# Binder mutations at a HIT domain-containing protein

A helical proline, flanked by methionine and isoleucine, marks this site on a HIT domain-containing protein from an Oceanospirillaceae bacterium. A 90-residue minibinder is modelled against it. All structures and binding outcomes here are computed, and none is measured.

Target sequence: MLAQPTDFHLDPRLEADCEFVVDLPISRLLLMNNASVPWFILVPRVDEATEMTHLAMPIQHQLLAEVNQVSQLLEQLYQPQNLNIGALGNVVSQLHIHVIGRFHSDPAWPSPVWGNLPNKPYIASELPKMLDKIRQRLG

Starting binder: GPEYTVLYDPVTVRRTDPALRRYYADRPGYDPETDEMRVAQRVRVPRSESAEEYYRRRYPGIRDDAGIAALIAALRPDNPDNPYYYGYYQ

Predicted complex (target, then binder):
């Protein structure tokens, strides 16, 4: 084991827009603060990574395992019609993977959620209990 | 040419999927006691920043030039004794 590197730094826009859920083996798991759809974000804790191809194969494989873990959690908790999974690096270049539960009734259906949801933050007093429930399911 | 150079940053990743264990079980960097993989992760660093500058800011606990030089030598992909995995998809 080498000396400890500097801590992982999350992009300020992700930090501002999201709630921290938990650190998985490679990813920082976030919840987008919009209650219209269940919207998770995985951010691999890899210095300077902006694209999947920047990640070594073992890191890509573990990241996919964590995407699948979060997808299964989302399906179990919310029973969505389907998932949207993607990476959009045009504004936030730090590599981050969205995993989003979609419903025929959600405000953006059938469009992607970006630019198509109302501003609907989670109720602040309810958020700690919800995050604890999510953490228990991952643990 | 590109405006960056490629350096390597050690990353340890704990594997949670037993099926992936078979792919890496006999590769450099894998520890079967912890199920961890030590990976030489590529970092794109501006050409104006030297390897020494990068590793000093990345590992501030390494206080001497000899420690930085040893880290650089250990992370060379052509070092036959390095303990890291270097595989990438093309």
């Amino acid at each position: 084991m080498l000396a400890q590197p500097t801590d992982f730094h999350l992009d300020p826009r992700l930090e501002a827009d999201c709630e921290f859920v938990v650190d998985l083996p490679i990813s920082r798991l976030l919840l987008m603060n919009n209650a219209s759809v269940p919207w998770f974000i995985l951010v691999p804790r890899v210095d300077e990574a902006t694209e999947m191809t920047h990640l070594a194969m073992p890191i890509q494989h573990q990241l996919l395992a964590e995407v699948n873990q979060v997808s299964q959690l989302l399906e179990q908790l919310y029973q969505p019609q389907n998932l949207n999974i993607g990476a959009l690096g045009n504004v936030v270049s730090q590599l981050h993977i969205h995993v989003i539960g979609r419903f025929h009734s959600d405000p953006a259906w059938p469009s992607p959620v970006w630019g198509n949801l109302p501003n609907k933050p989670y109720i602040a007093s309810e958020l700690p209990k919800m995050l604890d429930k999510i953490r228990q399911r991952l643990g | 040419g590109p405006e960056y150079t490629v350096l390597y940053d050690p990353v340890t990743v704990r594997r949670t999927d037993p099926a992936l264990r078979r792919y890496y079980a006999d590769r450099p960097g894998y520890d079967p006691e912890t199920d961890e993989m030590r990976v030489a992760q590529r970092v794109r660093v501006p050409r104006s920043e030297s390897a020494e500058e990068y590793y000093r800011r990345r590992y501030p606990g390494i206080r001497d030039d000899a420690g930085i030089a040893a880290l650089i030598a250990a992370l060379r992909p052509d070092n036959p004794d390095n303990p890291y995995y270097y595989g990438y998809y093309q």

Each design mutates the current lead, initially the starting binder, and is compared with it. Residues belong to the binder unless labelled as the target's.

## The second strand and neighbouring loops

In silico, Val39Tyr/Gly67Asp/Tyr89Arg should sharply lower affinity. Val39, on the second strand, packs against target Pro58 and Ile59, where tyrosine may be too large. Tyr89 hydrogen-bonds to target His61, while Gly67 has no steady contact. The variant has no reliable pose, so the cause is unresolved.

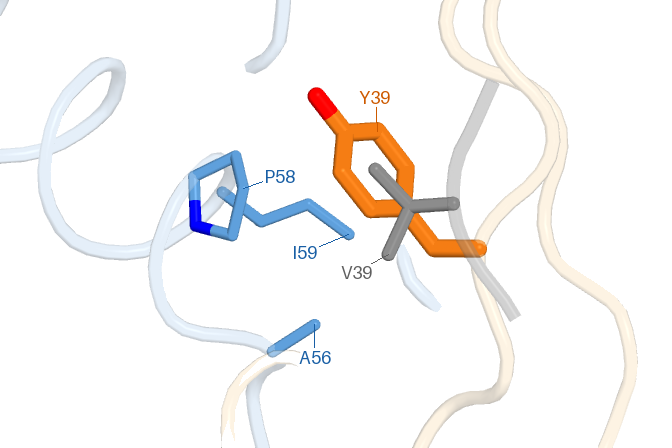
Val39Tyr near target Ala56, Pro58 and Ile59, with the old side chain gray, the new one orange and target residues blue. Throughout, dashed lines are the polar contacts of just the one model drawn; the discussion ignores those that don't recur across predictions.

As a pair, Glu36Leu/Gly87Leu appears in the model to strongly disfavor binding. Glu36 lies off the interface, and Gly87 forms a backbone hydrogen bond with target Met57. Leucine restricts a backbone more than glycine does, but without a dependable pose neither mutation can be blamed.

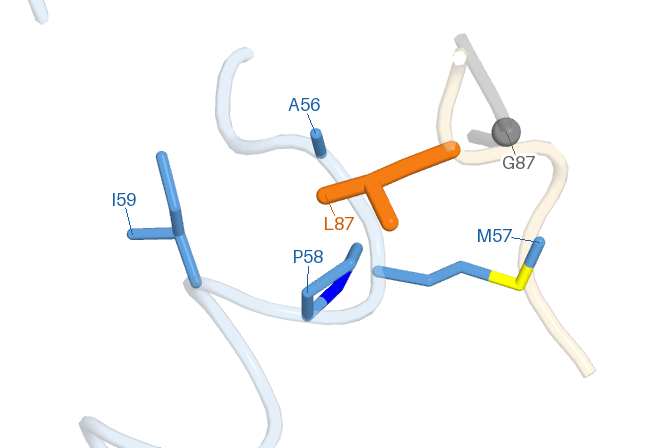
Gly87Leu, overlaid on the earlier pose, near target Met57 and Pro58.

The prediction for Thr16His/Arg58His/Pro60Leu is strongly affinity-reducing. Arg58, on the second helix, hydrogen-bonds to target Thr6 and rests against target Pro5 and Asp47, a span histidine may not cover. Pro60 also meets target Thr6, and Thr16 grazes target Gln62. No convincing complex emerges.

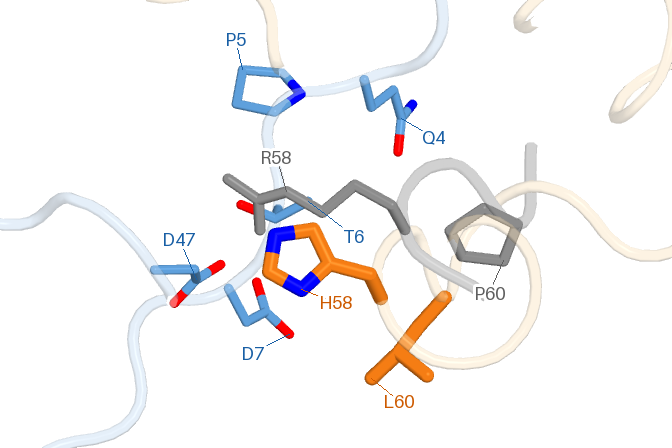
Arg58His/Pro60Leu near target Pro5, Thr6 and Asp47.

In silico, Gln41Glu/Arg42Asn/Leu71Met should weaken binding greatly. Gln41 fits among target Val46, Leu55 and Ile59 and hydrogen-bonds to the backbone of target His54 and Ala56. Glutamate removes its side-chain donor and brings charge among hydrophobic groups, a plausible reason the pose becomes uncertain. Arg42 and Leu71 make only marginal contact.

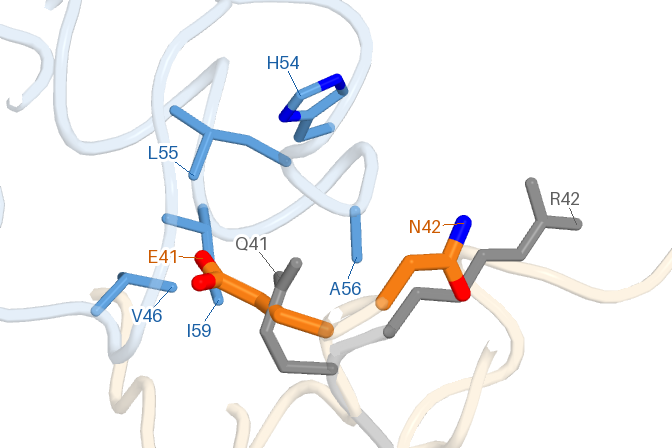
Gln41Glu/Arg42Asn, overlaid on the earlier pose, near target His54, Leu55 and Ala56.

## Around the target's proline

Taken together, Arg15Leu/Arg76Ala/Gly87Leu appears to strongly favor predicted binding, and becomes the current lead. Leu87 keeps the backbone bond to target Met57, Leu15 brushes target Pro58 and Gln62, and position 76 stays off the interface. Arg14 gains target Pro25, while Tyr85 loses target Met57. These modest changes hardly explain so large a gain, but they show that Leu87 can be accommodated.

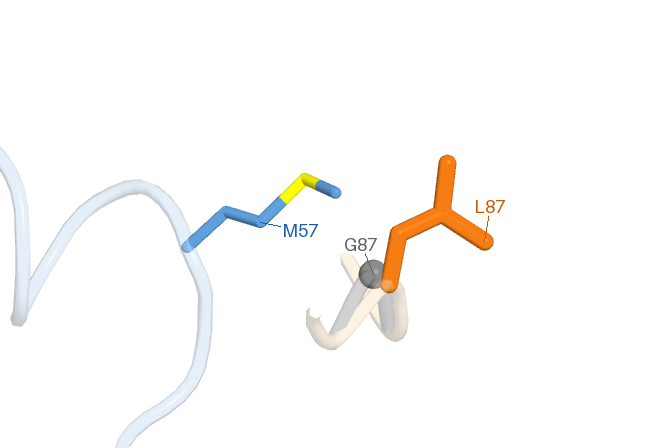
Gly87Leu beside target Met57.

The computed call for Met37Phe/Val39Tyr/Gln41Arg is strongly affinity-reducing. All three strand positions gain bulk where their predecessors fit against target Pro58, Ile59 or Leu55. Crowding and loss of the Gln41 hydrogen bonds could explain why no reliable pose remains.

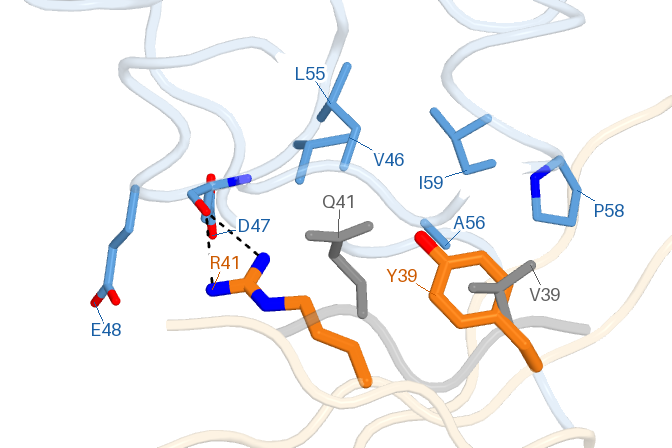
Gln41Arg/Val39Tyr near target Leu55, Ala56, Pro58 and Ile59.

In silico, Arg27Leu/Tyr85Pro should raise affinity, and it becomes the current lead. Neither new loop residue steadily touches the target, and the contact of Tyr85 with target Pro58 disappears. However, Val13 and Leu87 now pack on that proline, and Val39 gains target Ala56. The benefit may be indirect, through better seating of these side chains.

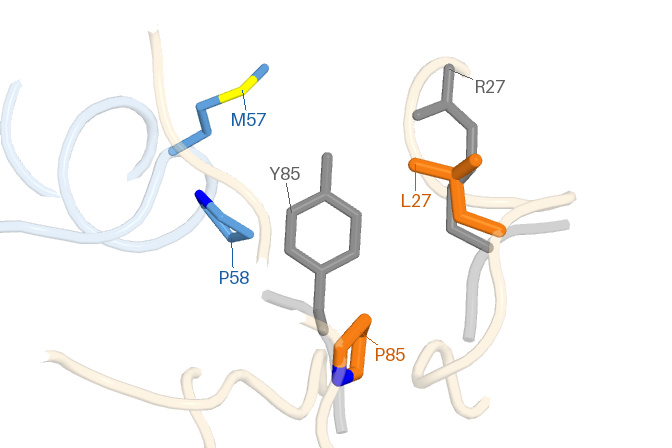
Tyr85Pro/Arg27Leu, with target Met57 and Pro58.

As a pair, Met37Leu/Pro60Phe appears to disfavor modelled binding. Leu37 retains target Pro58. Phe60 extends the contact with target Thr6 to target Gln4 and Pro5, adding a backbone hydrogen bond. Yet Val13 loses target Pro58, Val39 loses target Ala56 and Arg58 loses target Pro5, suggesting that gains at the edge cost packing elsewhere.

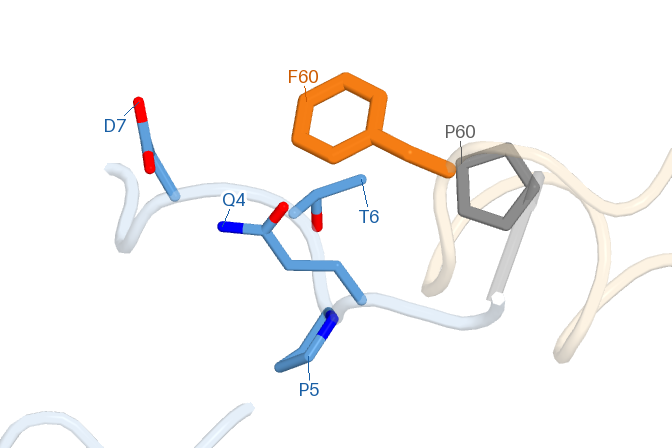
Pro60Phe beside target Gln4, Pro5 and Thr6.

The prediction for Leu15Pro/Pro85Tyr/Leu87Gly is strongly affinity-reducing. Tyr85 regains target Met57 and Pro58, but Gly87 keeps only its backbone bond, and Pro15 no longer brushes target Pro58. Arg14 and Val39 also lose packing. The restored aromatic contact apparently cannot compensate.

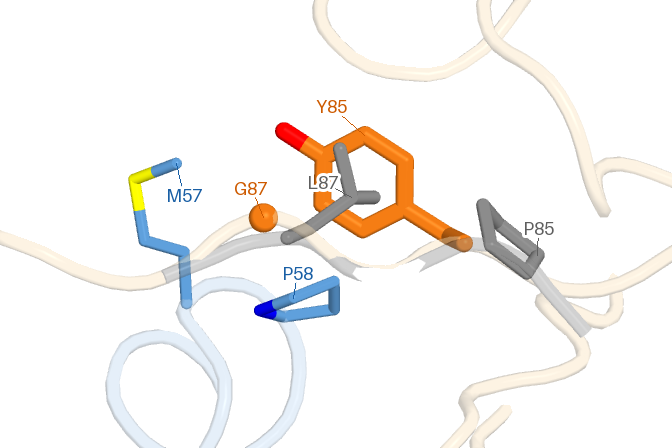
Leu87Gly/Pro85Tyr beside target Met57 and Pro58.

## The acidic patch and the strand faces

In silico, Leu15Pro/Arg58Asp should sharply lower affinity. In the current lead, Arg58 forms a salt bridge with target Asp47. Aspartate puts a like charge there and loses the hydrogen bonds to target Thr6. Repulsion is a likely contributor, although Pro15 is common to this design and the previous one, and Val13 and Arg14 lose contacts too.

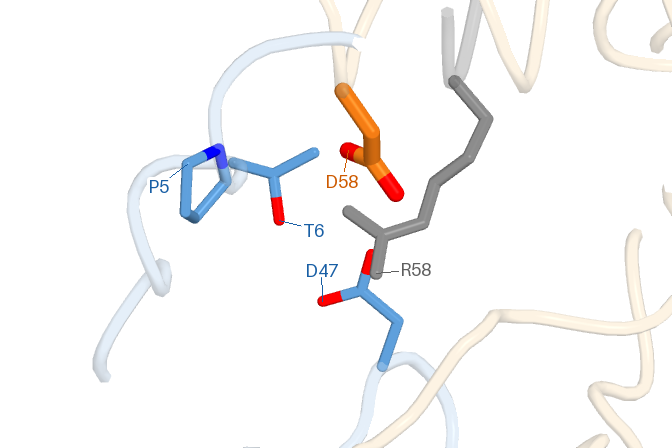
Arg58Asp near target Pro5, Thr6 and Asp47.

Taken together, Val13Ala/Arg42Lys appears to strongly disfavor predicted binding, leaving the pose unresolved. Val13, on the first strand, packs against target Ile26, Pro58 and Gln62, a space alanine would underfill. That seems a likelier cause than the conservative change at Arg42, which only skims target Thr53 and His54.

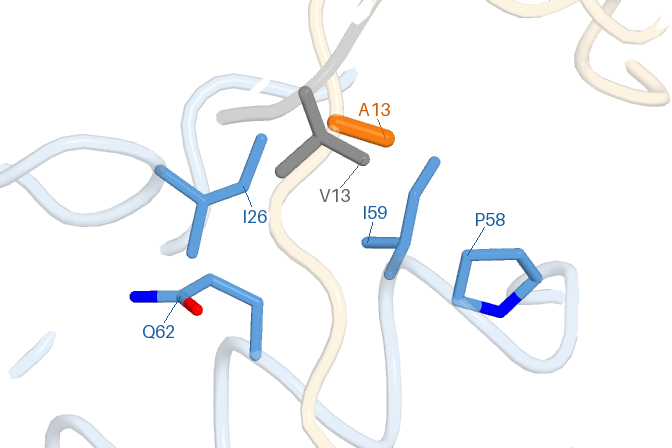
Val13Ala, overlaid on the earlier pose, near target Ile26, Pro58 and Gln62.

The computed call for Met37Val/Tyr54Asp is strongly affinity-reducing. Val37 still meets target Pro58, but Asp54 loses the tyrosine's hydrogen bond to target Asp47. The binder shifts: Tyr59 picks up target Asp47, while Val11 and Val13 lose hydrophobic contacts. Added negative charge near the acidic patch may drive the movement.

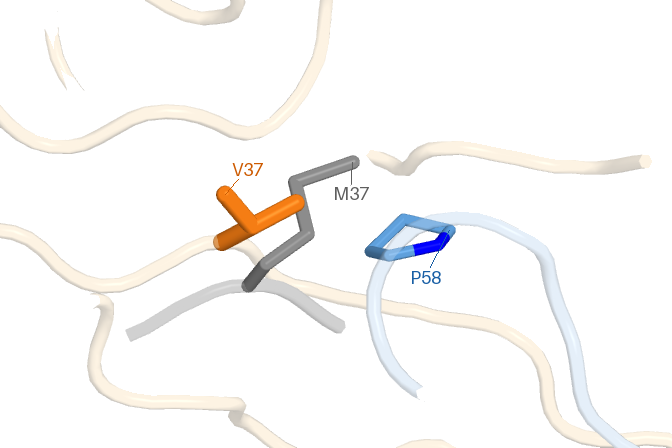
Met37Val beside target Pro58.

In silico, Tyr24Met/Val39Phe/Gln41Asn should weaken binding greatly, and no trustworthy pose is found. Tyr24, on the first helix, packs on target Pro58 and hydrogen-bonds to target His61, a bond methionine is poorly suited to make. Phe39 may crowd target Ile59, and Asn41 may fall short of the target backbone.

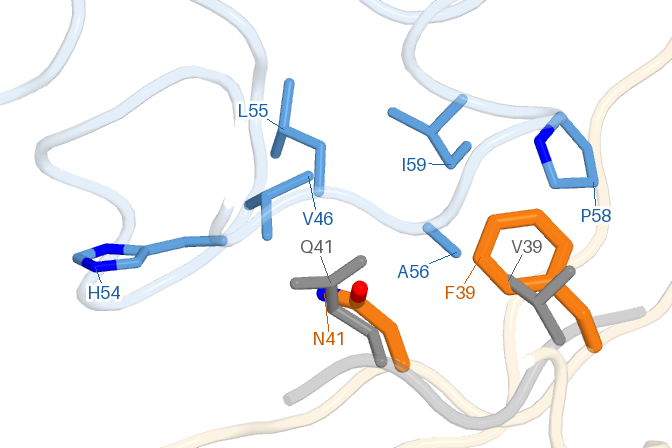
Gln41Asn/Val39Phe near target His54, Ala56, Pro58 and Ile59.

## The target's N-terminal loop and central helix

As a set, Val11Ala/Arg14Phe/Tyr59Val appears to disfavor modelled binding. Phe14 preserves contact with target Pro25, but Ala11 loses target Ile59, and Val59 loses the tyrosine's hold on target Ala3, Gln4 and Pro5. Arg58 also gives up hydrogen bonds to target Thr6. Both smaller side chains seem to lack the necessary reach.

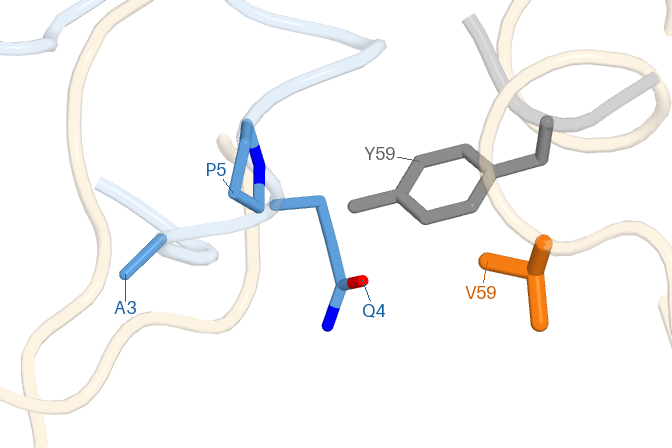
Tyr59Val near target Ala3, Gln4 and Pro5.

The prediction for Tyr24Val/Gln41Phe is strongly affinity-reducing. Neither new side chain can hydrogen-bond, whereas the originals bond to target His61 and to the backbone of target His54 and Ala56. Losing both anchors may explain the lack of a credible pose.

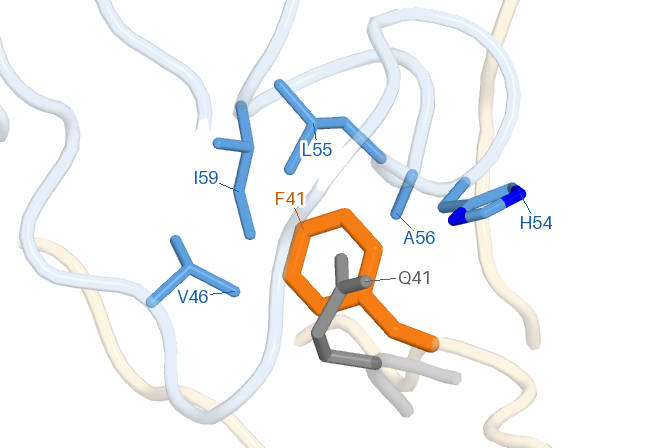
Gln41Phe, overlaid on the earlier pose, near target Val46, His54, Leu55 and Ala56.

In silico, Met37Gln/Tyr59Leu should lower affinity. Gln37 still touches target Pro58, but Leu59 keeps only target Pro5, suggesting again that a broad ring suits this loop. Elsewhere, Arg44 releases target His54 and Val13 loses target Ile26.

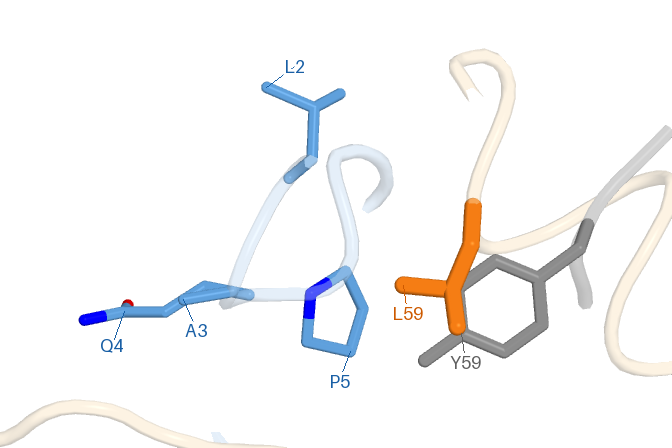
Tyr59Leu near target Ala3, Gln4 and Pro5.

## The overall interface

The best design carries Arg15Leu/Arg27Leu/Arg76Ala/Tyr85Pro/Gly87Leu. It is predicted to bind far better than the starting binder, with a confidently modelled interface.

Final binder: GPEYTVLYDPVTVRLTDPALRRYYADLPGYDPETDEMRVAQRVRVPRSESAEEYYRRRYPGIRDDAGIAALIAALAPDNPDNPYPYLYYQ

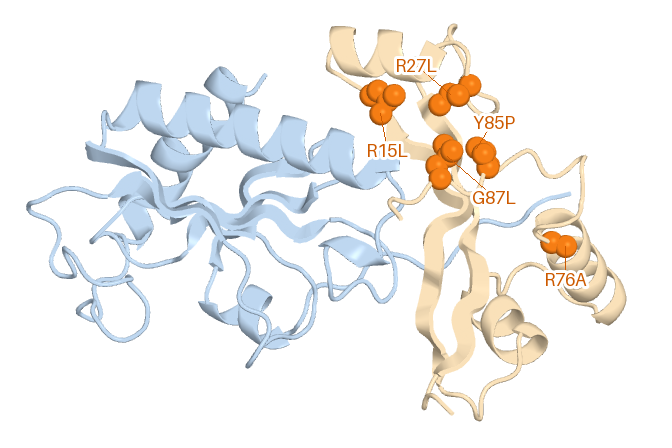
The final complex, with the target pale blue, the binder pale orange and side chains that differ from the start as orange spheres.

Because every design combines mutations, individual preferences remain inferences. The predictions favor hydrophobic coverage of target Pro58 and Ile59, using compact valines at 11, 13 and 39, with Met37 and Leu87 alongside. They favor glutamine at 41 to bond with the target backbone, and tyrosines at 24 and 89 for target His61. Tyr54 and Arg58 complement target Asp47, while Arg58 and Tyr59 hold the target's N-terminal loop.

The predictions weigh against aromatic bulk at 39, replacing Gln41, shrinking positions 11, 13 or 59, proline at 15, and acidic side chains facing target Asp47. The favored designs preserve the hydrogen-bonding anchors and change the loops around them.